# A minibinder for UDP-glucose 4-epimerase

The binder covers a loop-rich surface of UDP-glucose 4-epimerase, where nonpolar side chains and exposed backbone lie among charged residues. It is an 83-residue minibinder built from helices and loops. All structures and binding effects described here come from computation, not experiment.

Target sequence: MAEKVLVTGGAGYIGSHTVLELLEAGYSPMVIDNFHNAIRGGGSMPESLRRVQELTGRSVEFEEMDILDQTALQRLFKKHSFMAVIHFAGLKAVGESVQKPLDYYRVNLTGTIQLLEMMRAHGVKNLVFSSSATVYGNPQYLPLDEAHPTGGCTNPYGKSKFFIEEMIRDLAPSASAWAWNAVLLRYFNPIGAHASGCIGEDPQGIPNNLMPYVSQVAIGRREVLNVFGNDYDTEDGTGVRDYIHVVDLAKGHIAALRKLKEQCGCRIYNLGTGTGYSVLQMVQAMEKASGKKIPYKVVARREGDVAACYANPSLALKELGWSAALGLDRMCEDLWRWQKQNPSGFGTQA

Starting binder sequence: DRFPFYDDNSYGDFEEYFGYGDDITDKQLFDFYDIRTELQKEFDYDASSDSPEARRKRKEIRRQLRQKFKDKHGIESKLLDDF

Each variant makes one replacement in the binder and is compared with the current lead, initially the starting design.

## 1. S to P at position 10

Replacing S10 with proline is predicted to be severely damaging. The backbone of this loop serine hydrogen-bonds to target R302, whereas the variant has no reliable placement on the target. Proline restricts the backbone and may distort the loop.

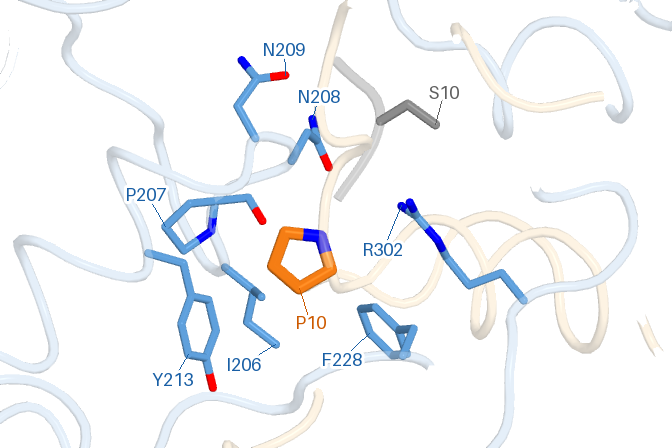
S to P at position 10, overlaid on the earlier pose, with the old side chain gray, the new one orange, and target residues including N208 and R302 blue. These views use one predicted model apiece and draw its polar contacts as dashes; only those that persist from model to model count as bonds in the text.

## 2. Y to L at position 6

Leucine in place of Y6 is predicted to be tolerated, leaving the lead unchanged. The loop tyrosine has no consistent partner, and leucine only grazes target T134, Y157, Y187 and N189. The binder shifts, and its R36 loses a hydrogen bond to target A300.

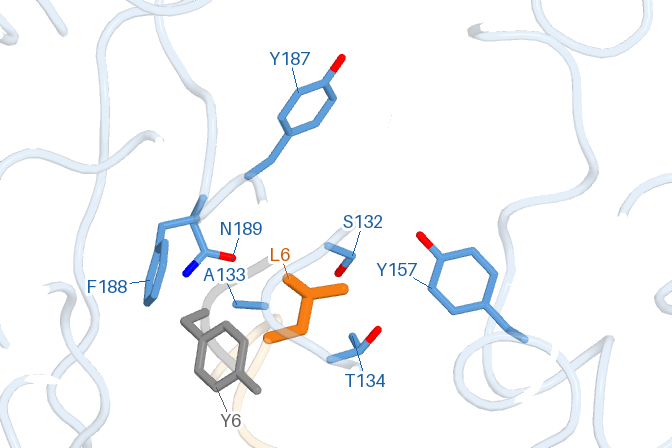
Y to L at position 6, with target T134, Y157, Y187 and N189.

## 3. Y to N at position 17

Asparagine at position 17, in the first helix, is predicted to be highly damaging. Y17 hydrogen-bonds to target E303, which the shorter asparagine probably cannot reach. The variant yields no dependable model of the complex.

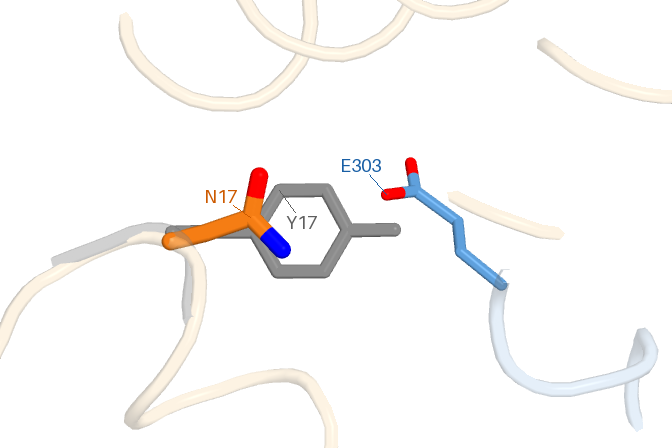
Y to N at position 17, overlaid on the earlier pose beside target E303.

## 4. D to R at position 26

The prediction for replacing D26 with arginine is strongly damaging. This second-helix aspartate forms a salt bridge with target R222. Reversing its charge plausibly turns attraction into repulsion, and the binder's placement becomes uncertain.

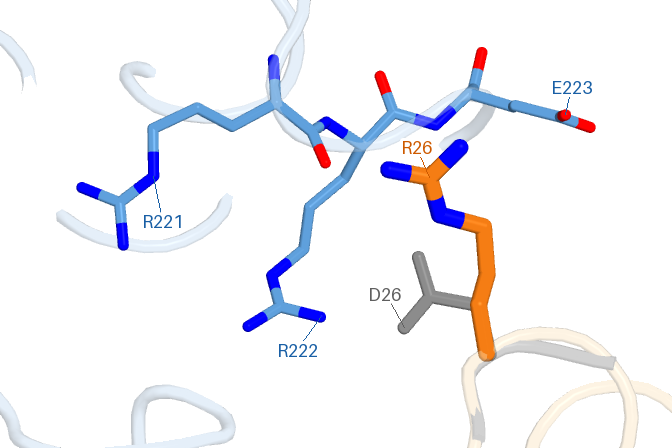
D to R at position 26, overlaid on the earlier pose near target R221, R222 and E223.

## 5. S to H at position 10

Histidine at position 10 is predicted to be tolerated, and is not kept. It rests against target F228 in place of serine's backbone bond to target R302, while binder Y11 loses some contacts. The contrast with proline suggests that backbone freedom matters more here than small size.

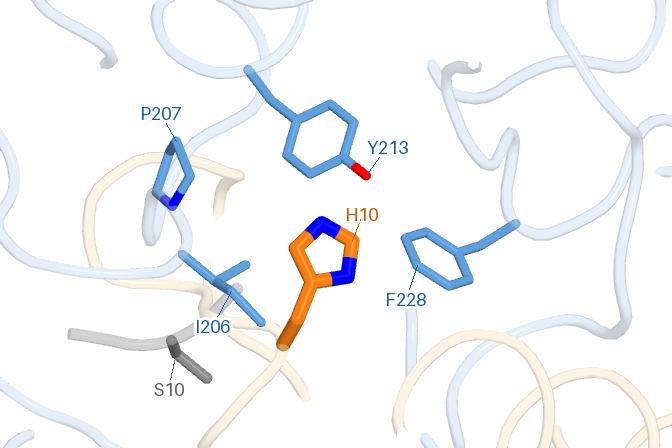
S to H at position 10 near target Y213 and F228, with the old binder overlaid on the new pose.

## 6. Y to E at position 6

Changing Y6 to glutamate is predicted to be damaging. Unlike tyrosine, it settles against target Y157, but the binder moves and its Y11 loses contacts with target N209, L210 and R302. Since leucine is tolerated, the added charge is a likelier cause than the missing ring.

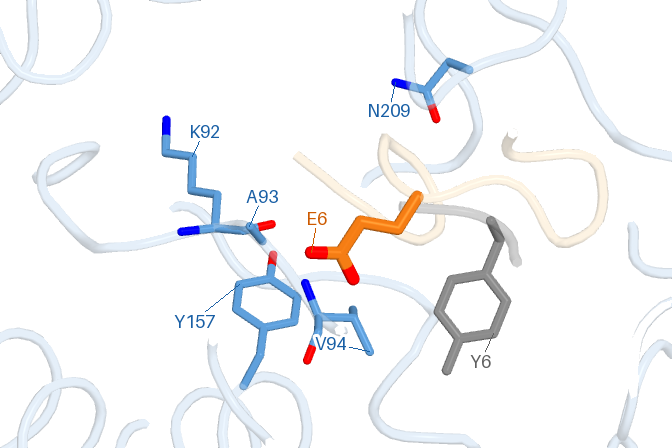
Y to E at position 6 near target Y157 and N209, with the old binder overlaid on the new pose.

## 7. R to L at position 36

Leucine in place of R36 is predicted to be very damaging. From the second helix, arginine hydrogen-bonds to the backbone of target A300. Leucine's side chain cannot do this, and no convincing bound arrangement emerges.

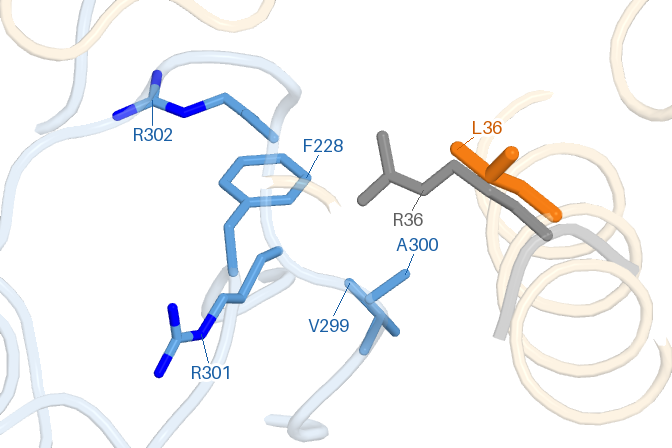
R to L at position 36, with target V299, A300 and R301.

## 8. G to S at position 12

Serine at loop position 12 is predicted to be neutral, so glycine stays. Both only brush the target around N208. A new salt bridge between binder D8 and target R241 brings no overall benefit.

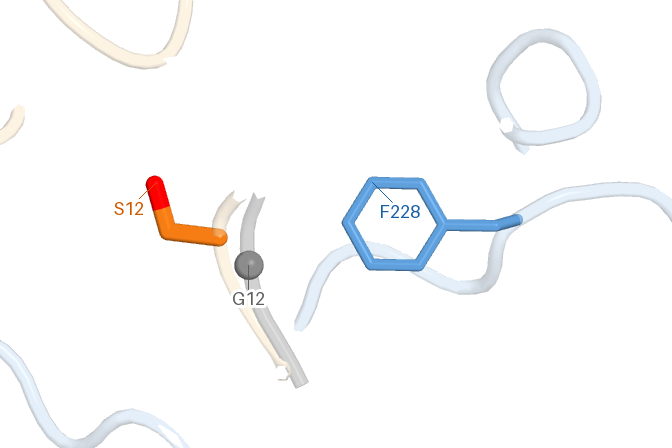
G to S at position 12, beside target F228.

## 9. E to Y at position 16

Replacing E16 with tyrosine is predicted to be advantageous, and this variant becomes the current lead. The first-helix glutamate scarcely reaches target V94 and G95, whereas tyrosine lies against target V98. An aromatic ring probably suits this nonpolar patch better than a charge. Binder D7 also gains contact with target V94, and Y6 takes over from F5 against target V306.

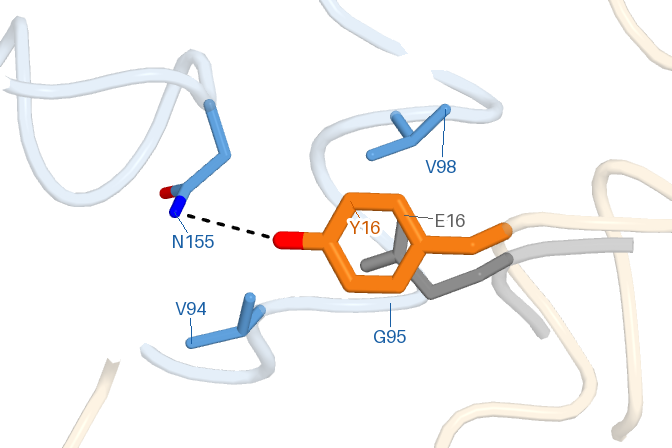
E to Y at position 16, with target V94, G95 and V98.

## 10. D to E at position 8

Lengthening D8 to glutamate is predicted to be tolerated, and is not carried forward. The loop keeps its backbone bond to target N189, while glutamate hydrogen-bonds to target S132 and meets A133. These extra contacts give no net gain.

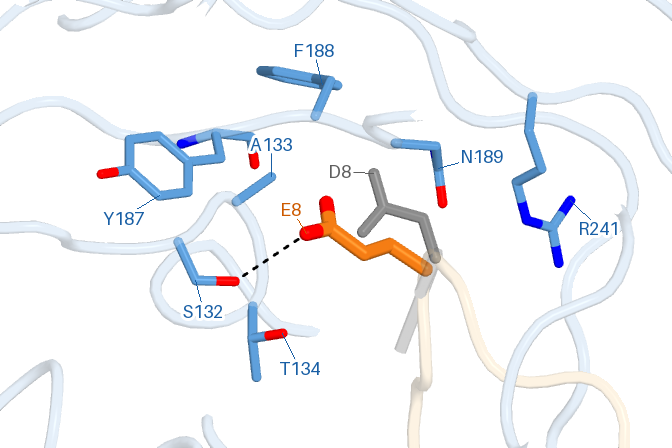
D to E at position 8, with target S132, A133 and N189.

## 11. G to E at position 12

Glutamate at position 12 is predicted to be damaging. Where glycine hardly meets the target, glutamate contacts target A93, V94, G95 and N208 and bonds to the backbone of V94 and G95. These gains do not explain the result, though burying a charge may carry a cost that serine avoids.

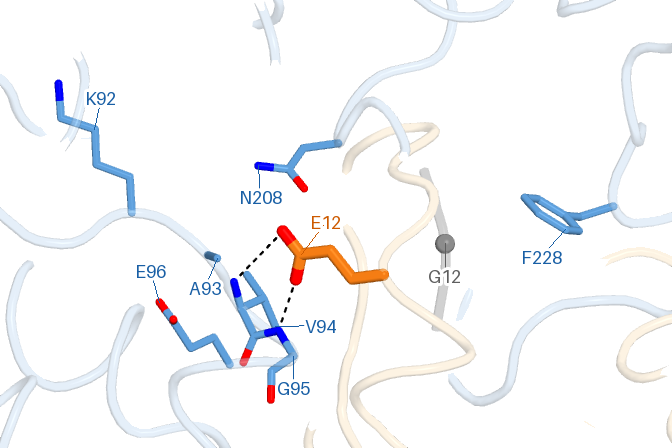
G to E at position 12, with target A93, V94, G95 and N208.

## 12. R to Q at position 2

Exchanging R2 for glutamine makes little predicted difference, and the lead stands. The loop arginine sits near the like charge of target K159, while glutamine skims target V98 and P156. Removing the apparent repulsion does not help overall.

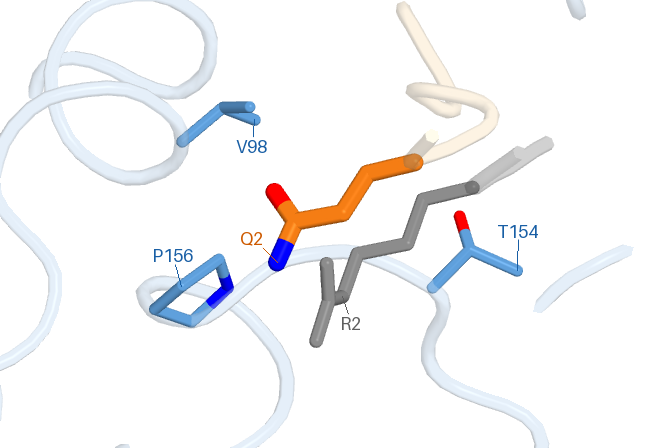
R to Q at position 2, with target V98, T154 and P156.

## 13. G to A at position 19

Alanine at loop position 19 is predicted to be tolerated, and is not adopted. Glycine's backbone bond to target Q99 gives way to a glancing contact. Binder Y17 loses its bond to target E303, perhaps offset by new packing of binder F14 and A47 against target I206 and R301, respectively.

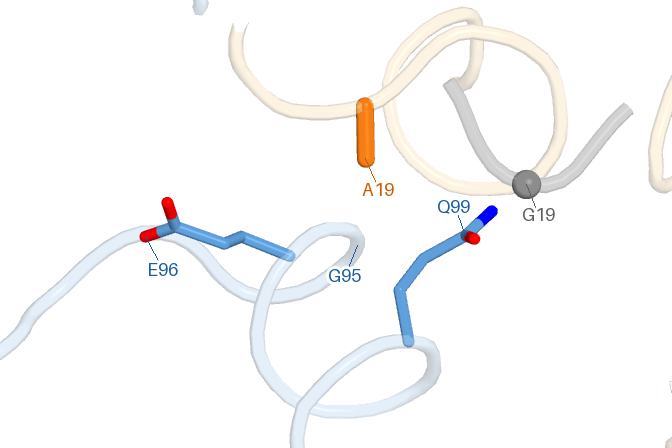
G to A at position 19 near target Q99, with the old binder overlaid on the new pose.

## 14. R to H at position 36

Histidine in place of R36 is predicted to be damaging. It gives up the bond to the backbone of target A300 and only grazes R301 and E303. Together with the leucine result, this suggests that the site favors arginine's long, positively charged hydrogen-bond donor.

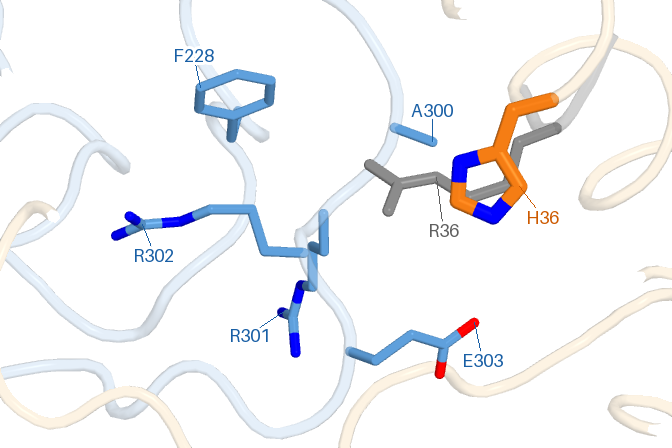
R to H at position 36, with target A300, R301 and E303.

## 15. F to N at position 30

Asparagine at position 30 is predicted to be advantageous, and joins Y16 in the current lead. In the second helix, F30 rests on target V224, whereas N30 hydrogen-bonds to target N226. A small amide may better match this polar strand residue. Binder N9 and A47 also gain contacts with target N189 and R301, respectively.

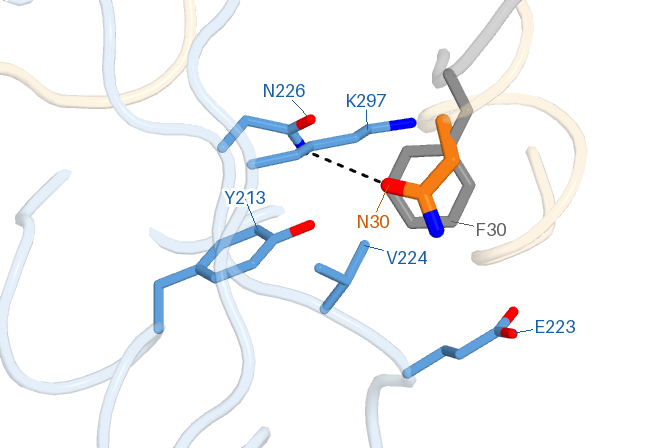
F to N at position 30, with target V224 and N226.

## 16. Y to D at position 11

Replacing Y11 with aspartate is predicted to be damaging. This loop tyrosine nestles among target N209, L210, Y213, L225 and F228, with hydrogen bonds to N208, N226 and R302. Aspartate merely brushes target P207, and the binder shifts. A short, charged group seems unable to fill this largely nonpolar pocket.

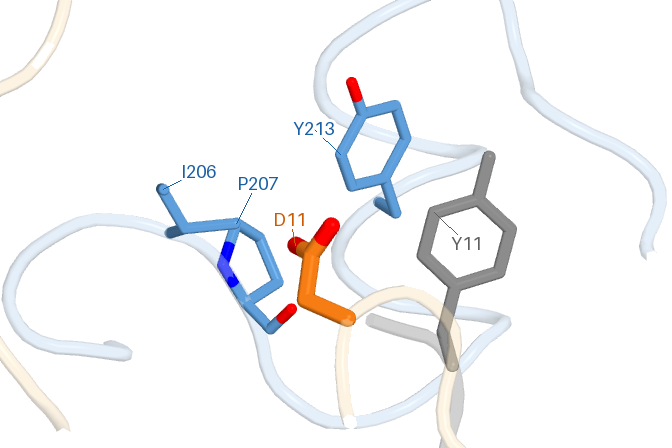
Y to D at position 11 near target P207 and Y213, with the old binder overlaid on the new pose.

## 17. F to Y at position 5

Tyrosine at loop position 5 is predicted to be tolerated, without displacing the lead. F5 lies against target G137 and T154, while tyrosine meets target N138 and T154 and adds a backbone bond to the latter. Either ring appears to serve.

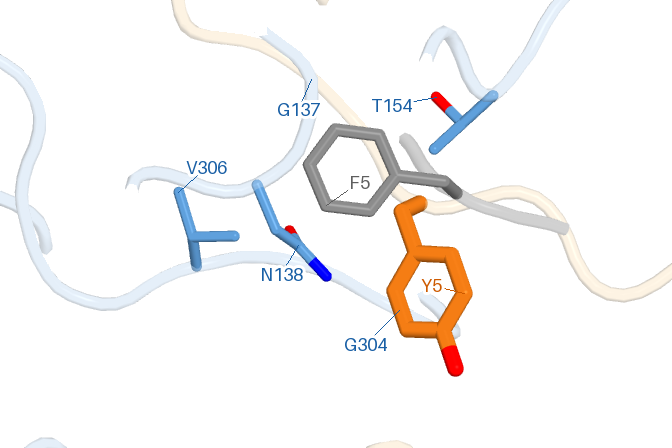
F to Y at position 5, with target G137, N138 and T154.

## What this target wants from a binder

The best design combines E to Y at position 16 with F to N at position 30, a pair predicted to be strongly advantageous over the start.

Final binder sequence: DRFPFYDDNSYGDFEYYFGYGDDITDKQLNDFYDIRTELQKEFDYDASSDSPEARRKRKEIRRQLRQKFKDKHGIESKLLDDF

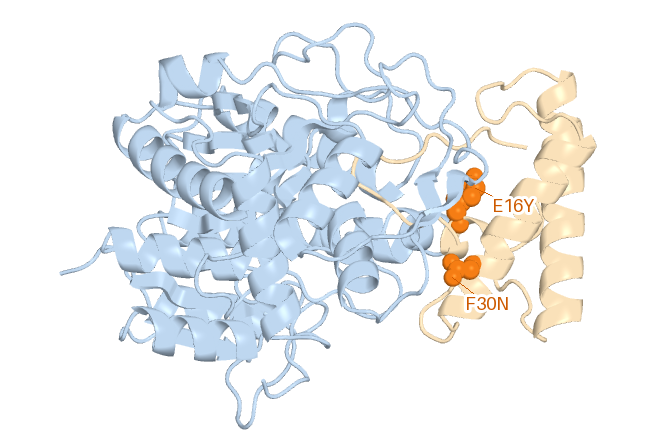
The final complex, with the target pale blue, the binder pale orange, and the replaced side chains Y16 and N30 as orange spheres.

The predictions favor a binder loop that seats Y11 among target L210, Y213, L225 and F228. Around it, they favor polar side chains with suitable reach and charge: Y17 for target E303, acidic D26 for target R222, and R36 for the backbone of target A300. The Y17 and R36 bonds each disappear in a tolerated variant, so those bonds alone probably do not explain the residues' value. Binder L29 and Y33 add packing, and D34 and R62 add salt bridges, though no variant tests them.

The modelled gains come from an aromatic residue at position 16 and a small amide at position 30, facing target N226. The contact of Y16 with target V98 is not prominent in the final complex, so that explanation remains tentative.

The predictions disfavor proline at position 10, acidic residues at 6, 11 and 12, a positive charge at 26, and shorter side chains at 17 and 36. Additional contacts alone do not reliably improve predicted binding.